Student: The target is the 30S ribosomal protein S5 alanine N-acetyltransferase from Lachnospiraceae.

Target sequence: MFTEFSTDRLILKVLDPNWAPEVLEFYINNRDFFEPWEPDRDKLFYTIDYQGKMLYYDYLAYEKGAQIRFYIFLKNNPHKPIGTVSFHNIVHGIFQSCTLGYKIDHNYTRNGYCLEAVQYACMLVFTKFKLHRIEALIHTKNLPSLLFIEKAGFNREGVRASYAKLNGSWHDHACYSLITPYPD

Starting nanobody, numbered sequentially: QVQLVESGGGLVQAGGSLRLSCAASGRTEDIYAVGWFRQAPGKEREFVAVVLWLVGITDYAHSVKGRFTISRDNAKNTVYLQMNSLKPEDTAVYYCAVKEKGSRSGEYDYWGQGTQVTVSS

Predicted complex (target, then binder):
Amino acid sequence: MFTEFSTDRLILKVLDPNWAPEVLEFYINNRDFFEPWEPDRDKLFYTIDYQGKMLYYDYLAYEKGAQIRFYIFLKNNPHKPIGTVSFHNIVHGIFQSCTLGYKIDHNYTRNGYCLEAVQYACMLVFTKFKLHRIEALIHTKNLPSLLFIEKAGFNREGVRASYAKLNGSWHDHACYSLITPYPD
Amino acid sequence: QVQLVESGGGLVQAGGSLRLSCAASGRTEDIYAVGWFRQAPGKEREFVAVVLWLVGITDYAHSVKGRFTISRDNAKNTVYLQMNSLKPEDTAVYYCAVKEKGSRSGEYDYWGQGTQVTVSS
Repeated sequence: MFTEFSTDRLILKVLDPNWAPEVLEFYINNRDFFEPWEPDRDKLFYTIDYQGKMLYYDYLAYEKGAQIRFYIFLKNNPHKPIGTVSFHNIVHGIFQSCTLGYKIDHNYTRNGYCLEAVQYACMLVFTKFKLHRIEALIHTKNLPSLLFIEKAGFNREGVRASYAKLNGSWHDHACYSLITPYPD
Repeated sequence: QVQLVESGGGLVQAGGSLRLSCAASGRTEDIYAVGWFRQAPGKEREFVAVVLWLVGITDYAHSVKGRFTISRDNAKNTVYLQMNSLKPEDTAVYYCAVKEKGSRSGEYDYWGQGTQVTVSS
């Protein structure tokens, strides 16, 4: 199974534990931009050991087809992660569906990198993983992400009320979907 | 909401080239993907190529990869299919189709009328 894919400007790559220092730096440098929208993190999240363990688990999950986490790199700087595109809750059989997550380094916004990565990764999921439907769940107050997901071709299906507990409170999330452009 | 007009079909010798065009009009801001499909007599319609409208990411059926190139010109709302090294097996009616953002089916939402491509040996 290939672990590296290229777009026009980017490399999407499933990383092994040897990348823990670079991945840790990515999360440290973007802490204030990511944490408002995400579950409370483990006390050890910001350590090399924790990131190495998570990369190991992500790598094994990828080999099993259970979960996908691509790290995003510029082709002209292939040693610095600038984001992620992930797919979790992969369900086969009659559903052939999953849930998309994405992150972009705050210094690399407004260049179309996240859109390029997300749209390419979604097509990989439709073709290589034979999925039919991709969902995204977005905090209803996260306006930049709401605008982004619609630009990426997703359709809003509704709101999951009180969907996730973030920073001590329960929050609604908008549910979006993208249906494969391939006949199946 | 989106209208599609194909052009550029015709008769060509084996080994030759043709360039198909698909002009889109209407609500082009709603386009997620544009595909080319083809249907030979007595066969089912088959996928040929796709381009994602905003980012230009492309993919191809195995039978045409390396010979056909799909591209887009956003300023003209037009998608092209450059067909090189044509074979008699490429003879078919070629259709362009649009899949809209948020489409709820596995089918493309709007289809052109088709343009005939005939490759003689």

Tutor: Every complex here is a computed model, and every binding outcome a prediction rather than a measurement.

Student: Is the Ala33Leu variant, in CDR1, a stronger or weaker binder than the start?

Tutor: Much stronger, by prediction, so it becomes the incumbent. Alanine only grazes target Pro181, whereas leucine packs against it, probably filling a hydrophobic gap. Binder Tyr32 also trades contact with Pro181 for target Gly153.

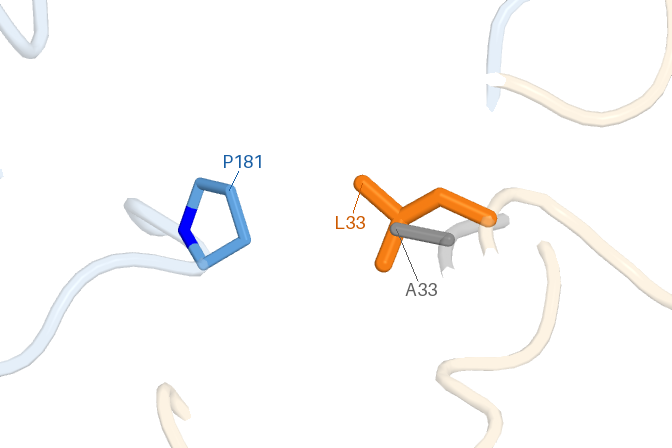
Ala33Leu beside target Pro181, with the old side chain gray, the new orange and target residues blue. Each close-up shows one of several predicted models, with close polar atoms joined by dashes; a bond that most other predictions lack is treated as absent in the text.

Student: Tell me whether Leu52Asn in CDR2 with Gly106Phe in CDR3 affects binding.

Tutor: It seems to: predicted binding weakens sharply, and no reliable pose emerges. Leu52 rests on target Gln119 and Met123, while Gly106 skims target Ile179 and Thr180. Polar asparagine may suit the methionine poorly, but either replacement could be responsible.

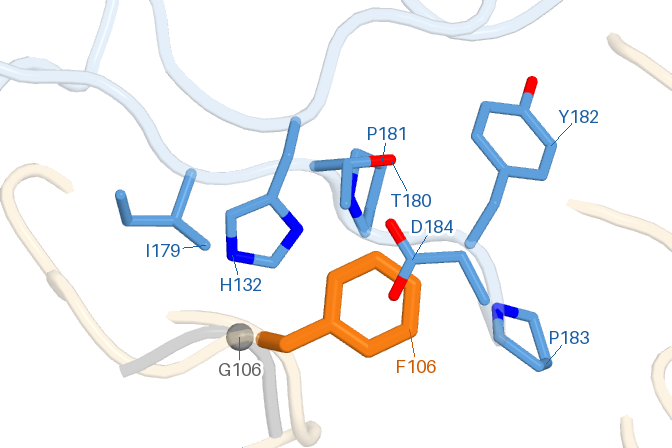
Gly106Phe overlaid on the earlier pose, near target Ile179, Thr180 and His132.

Student: True or false: Tyr32Ile with Val50Phe, in CDR2, would cost binding.

Tutor: True, a large predicted loss, with no trustworthy pose. Tyr32 covers target Ala152, Gly153 and Leu178, which isoleucine may be too short to span. Val50, barely reaching target Met123 and Tyr182, changes too, so the cause is uncertain.

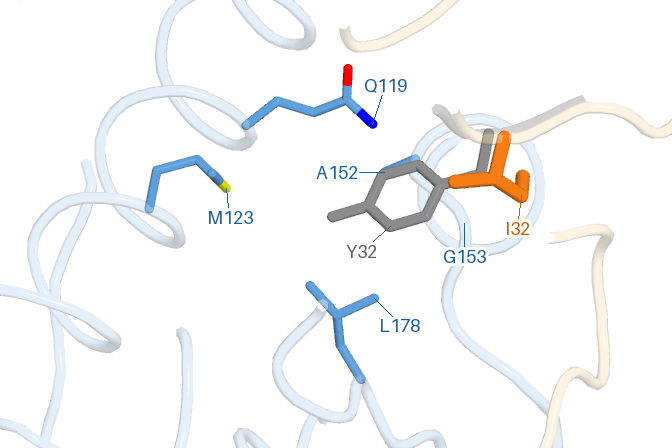
Tyr32Ile with target Ala152, Gly153 and Leu178.

Student: Is Leu52Ala alone stronger or weaker?

Tutor: Far weaker in the prediction, and the pose becomes uncertain. Alanine presumably cannot replace leucine's packing on target helix residues Gln119 and Met123.

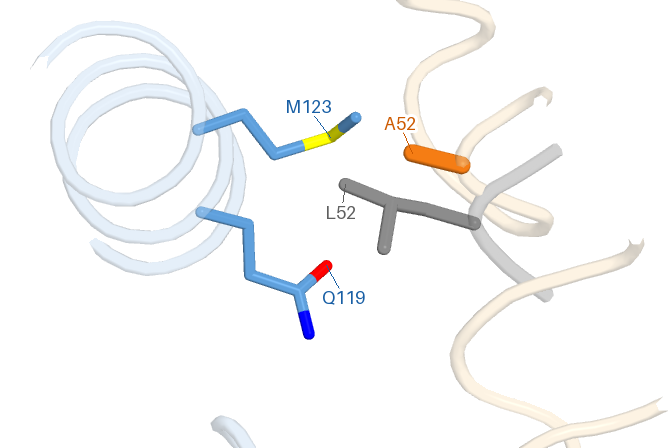
Leu52Ala beside target Gln119 and Met123.

Student: Does Ser103Asp, in CDR3, affect binding?

Tutor: It seems to: predicted binding drops steeply. Both side chains only brush target Asn155, and binder Phe37 even gains packing on target Pro183. The contacts don't explain the loss, though the added negative charge might.

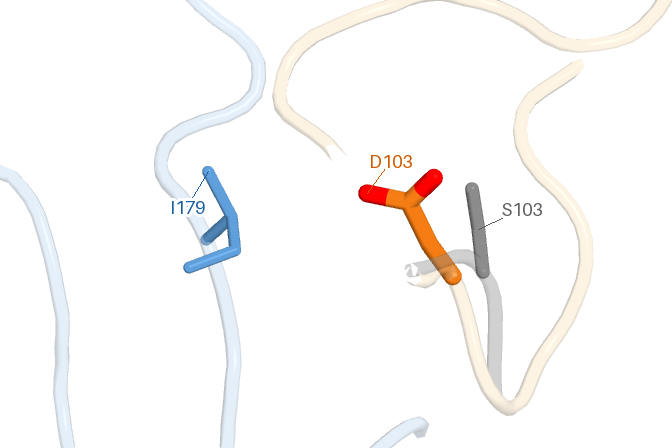
Ser103Asp with target Ile179.

Student: True or false: Leu54Val in CDR2 with Gly102Val in CDR3 would cost binding.

Tutor: True, the predicted loss is large, and the binder finds no dependable placement. Leu54 contacts target Leu115 and Lys151, and valine has less reach. Gly102 forms a backbone-to-backbone hydrogen bond with target Gly153, a close approach that a branched side chain could obstruct.

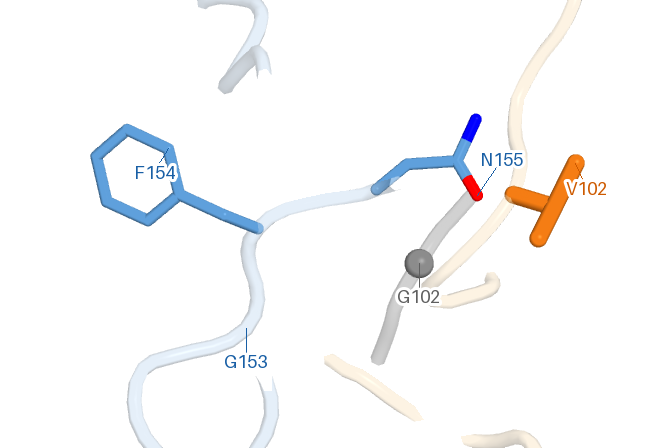
Gly102Val beside target Gly153, Phe154 and Asn155.

Student: Is Asp59His, in CDR2, with Gly106Tyr stronger or weaker?

Tutor: Neither: it is predicted about on par, and the incumbent stays. Aspartate's hydrogen bond to target Tyr182 gives way to histidine packing on Tyr182 and target Thr127, and Tyr106 reaches target His132. Binder Phe47 and Tyr108 lose some packing, so gains and losses may cancel.

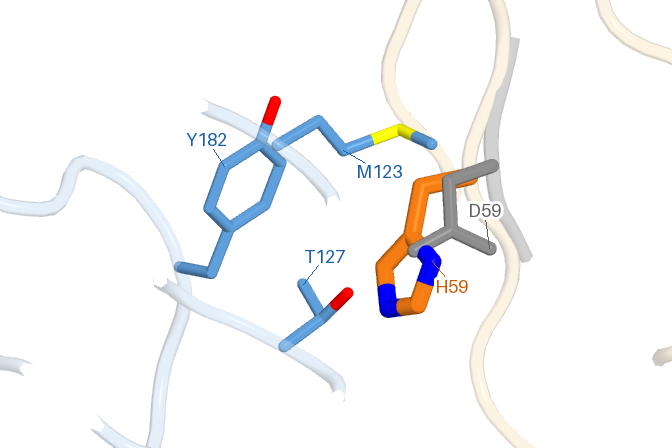
Asp59His with target Met123, Thr127 and Tyr182.

Student: Tell me whether Tyr32Thr with Gly106Ile affects binding.

Tutor: It seems to: modelled binding falls greatly, with no convincing pose. Threonine lacks the ring that covers target Ala152, Gly153 and Leu178. Isoleucine might also strain CDR3, though Tyr106 shows that a large residue can fit there.

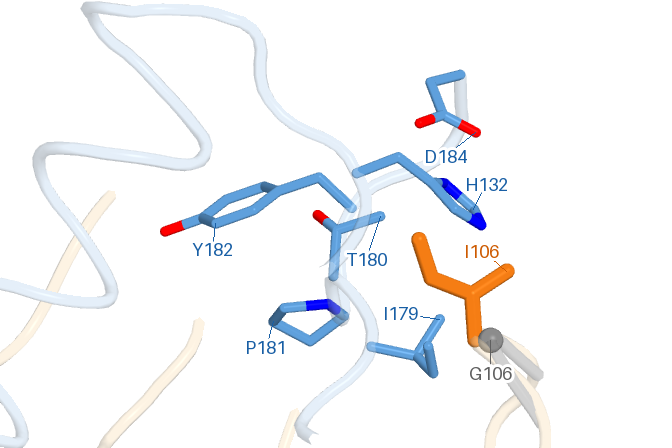
Gly106Ile overlaid on the earlier pose, near target Ile179, Thr180 and His132.

Student: True or false: Leu33Ile with Gly106Pro would cost binding.

Tutor: True, heavily by prediction, and the pose is unresolved. Isoleucine branches nearer the backbone and may fit target Pro181 less well, while proline restricts a loop that glycine leaves flexible. Their effects can't be separated.

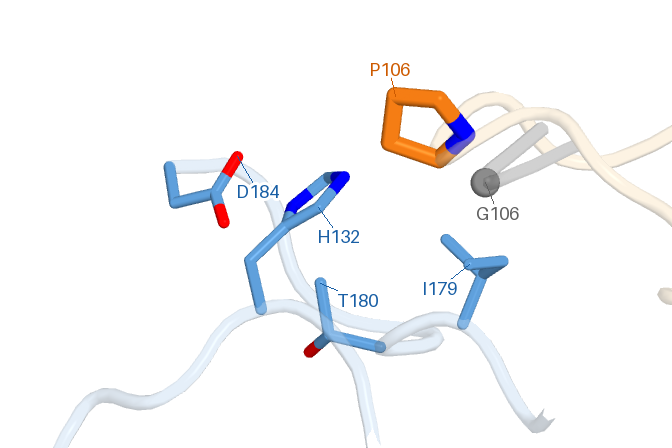
Gly106Pro near target His132, Ile179, Thr180 and Asp184.

Student: Is Tyr32Gly with Asp59Gly stronger or weaker?

Tutor: Predicted far weaker, without a credible pose. It removes both the ring lying on target Ala152, Gly153 and Leu178 and the hydrogen-bond partner of target Tyr182, plausibly loosening two separate anchors.

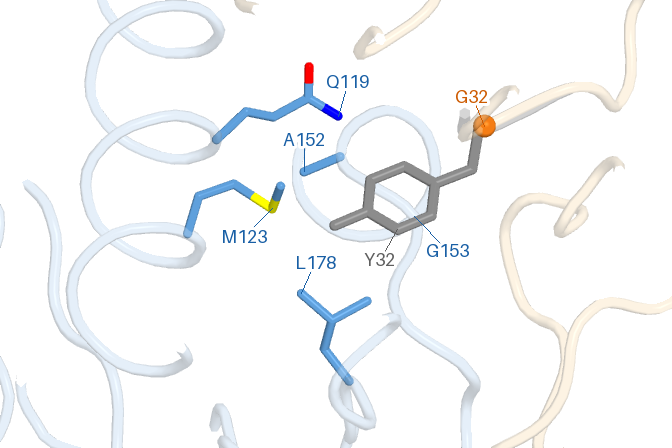
Tyr32Gly overlaid on the earlier pose, with target Ala152, Gly153 and Leu178.

Student: Does Val50Phe with Lys101Asp, in CDR3, affect binding?

Tutor: It seems to: predicted binding is much weaker. Phe50 gains packing on target Met123, Pro181 and Tyr182, but binder Tyr108 loses its hydrogen bond and packing with Pro181. Lys101 packs on target Gly153, whereas aspartate merely grazes it and target Glu150 and Lys151. Crowding by the new ring or repulsion from Glu150 could contribute.

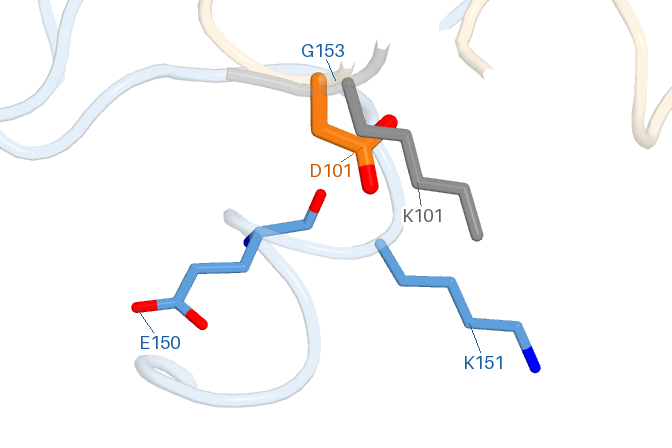
Lys101Asp near target Glu150, Lys151 and Gly153.

Student: True or false: Leu54Asp would cost binding.

Tutor: True, a great deal in the model, which settles on no clear pose. Target Lys151 might seem to invite an acid, but leucine packs against both it and target Leu115. That suggests the site rewards nonpolar contact over opposite charge.

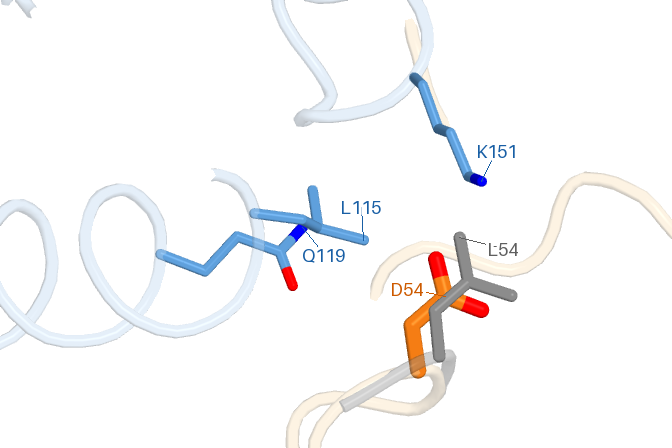
Leu54Asp beside target Leu115, Gln119 and Lys151.

Student: Is Gly106Thr with Tyr108Arg, both in CDR3, stronger or weaker?

Tutor: Much weaker as predicted, with the placement in doubt. Tyr108 packs on target Pro181 and hydrogen-bonds to its backbone. Flexible, charged arginine may substitute poorly, or threonine may disturb the loop.

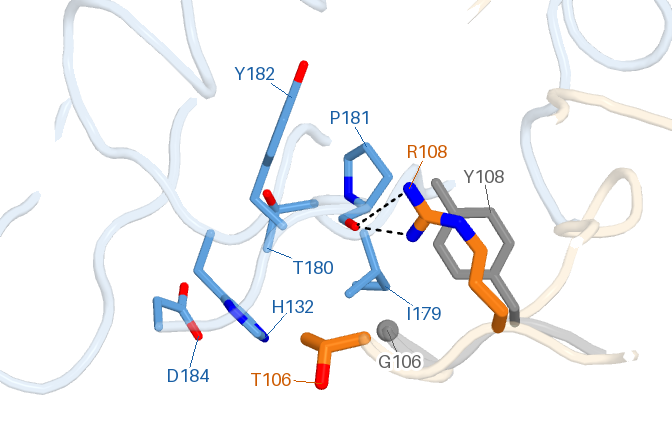
Gly106Thr and Tyr108Arg near target Ile179, Thr180 and Pro181.

Student: Tell me whether Leu54Ile with Ser105Thr, in CDR3, affects binding.

Tutor: It seems to: predicted binding improves, and both replacements join the incumbent. Ile54 keeps the packing on target Leu115 and Lys151, and Thr105, like serine, hardly meets target Ile179. Binder Tyr108 loses its hydrogen bond to target Pro181, so the contacts leave the gain unexplained.

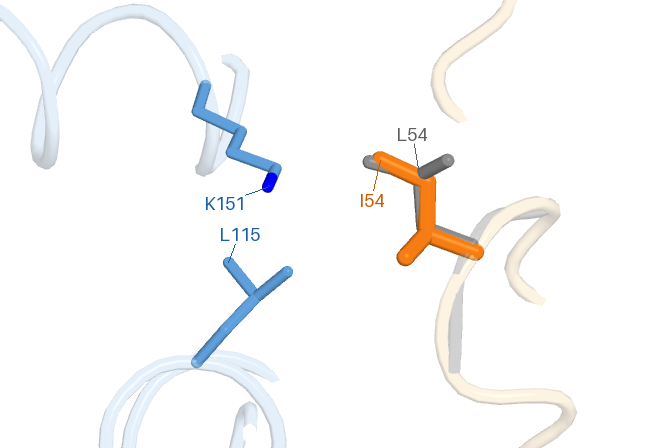
Leu54Ile beside target Leu115 and Lys151.

Student: True or false: Val55Thr in CDR2 with Lys99Val in CDR3 would cost binding.

Tutor: False; it gains predicted binding, and both are carried forward. Threonine keeps valine's shape and its packing on target Leu115 and Glu116, while hydrogen-bonding to target Gln119. Binder Ile57 gains contact with Glu116 and Gln119, and position 99 only skims target Pro181 either way. The new bond is a plausible cause, though not an isolated one.

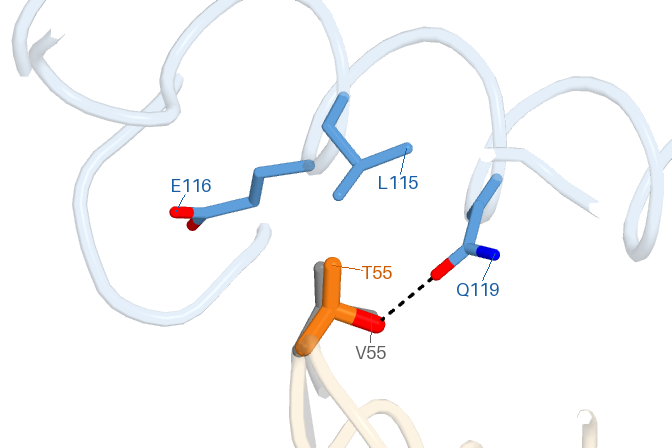
Val55Thr with target Leu115, Glu116 and Gln119.

Student: Is Leu33Phe stronger or weaker than that incumbent?

Tutor: Far weaker by prediction, with no secure pose. The space by target Pro181 apparently takes leucine but not a bigger, rigid ring.

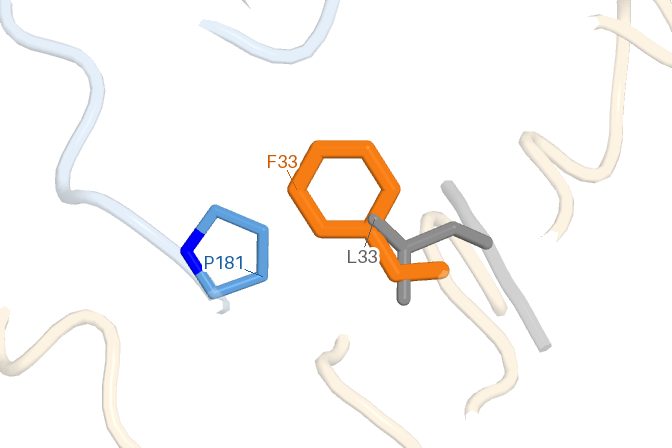
Leu33Phe beside target Pro181.

Student: Does Thr55Ile affect binding?

Tutor: It seems to: predicted binding weakens. Isoleucine packs on target Glu116, Gln119 and Tyr120, but gives up the Gln119 hydrogen bond and the contact with target Leu115. Binder Ile54 also loses target Lys151. A small polar side chain appears to suit this spot better.

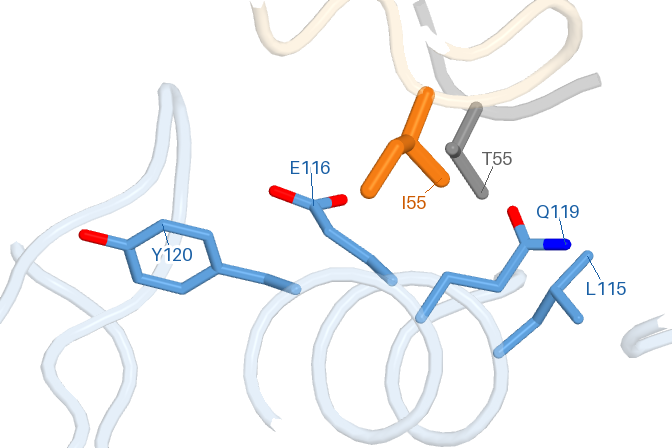
Thr55Ile with target Leu115, Glu116, Gln119 and Tyr120.

Student: True or false: Ile54Val with Thr105Arg would cost binding.

Tutor: True, predicted binding declines. Valine holds target Leu115 but no longer packs on Lys151, while arginine, like threonine, just brushes target Ile179 and Thr180. The shorter reach is a likely cause, though the added charge could matter.

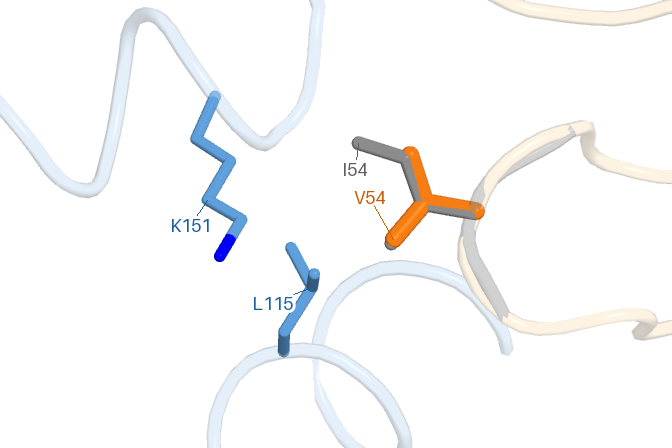
Ile54Val beside target Leu115 and Lys151.

Student: Which design comes out best?

Tutor: The one carrying Ala33Leu, Leu54Ile, Val55Thr, Lys99Val and Ser105Thr. It is predicted to bind far better than the start, with a confidently modelled interface.

Final sequence: QVQLVESGGGLVQAGGSLRLSCAASGRTEDIYLVGWFRQAPGKEREFVAVVLWITGITDYAHSVKGRFTISRDNAKNTVYLQMNSLKPEDTAVYYCAVVEKGSRTGEYDYWGQGTQVTVSS

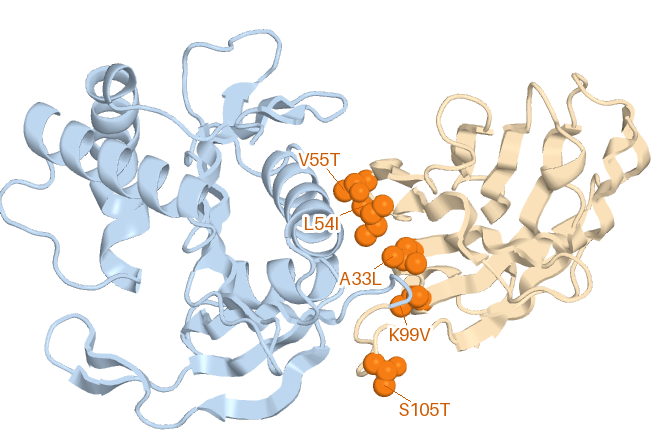
The final complex, with the target pale blue, the binder pale orange and side chains that differ from the start as orange spheres.

Student: What does this target want from a binder?

Tutor: Against the target's helices, the predictions favor leucine at binder position 52 for Gln119 and Met123, and a nonpolar residue at 54 long enough to span Leu115 and Lys151. They favor threonine at 55, hydrogen-bonding to Gln119, with Ile57 packing alongside.

Near the target's C-terminus, they favor leucine at 33 against Pro181, with binder Phe47 on Tyr182 and Pro183. Binder Asp59 hydrogen-bonds to Tyr182, though histidine is tolerated there alongside Tyr106. Around target Gly153, the best design keeps Tyr32's ring, Lys101's packing and Gly102's backbone hydrogen bond, but those positions change only in pairs, so their individual importance is less certain.

The predictions argue most directly against alanine at 52, phenylalanine at 33, isoleucine at 55 and aspartate at 54 or 103. Overall, they favor nonpolar side chains sized to their sites, with hydrogen bonds where the target offers a partner.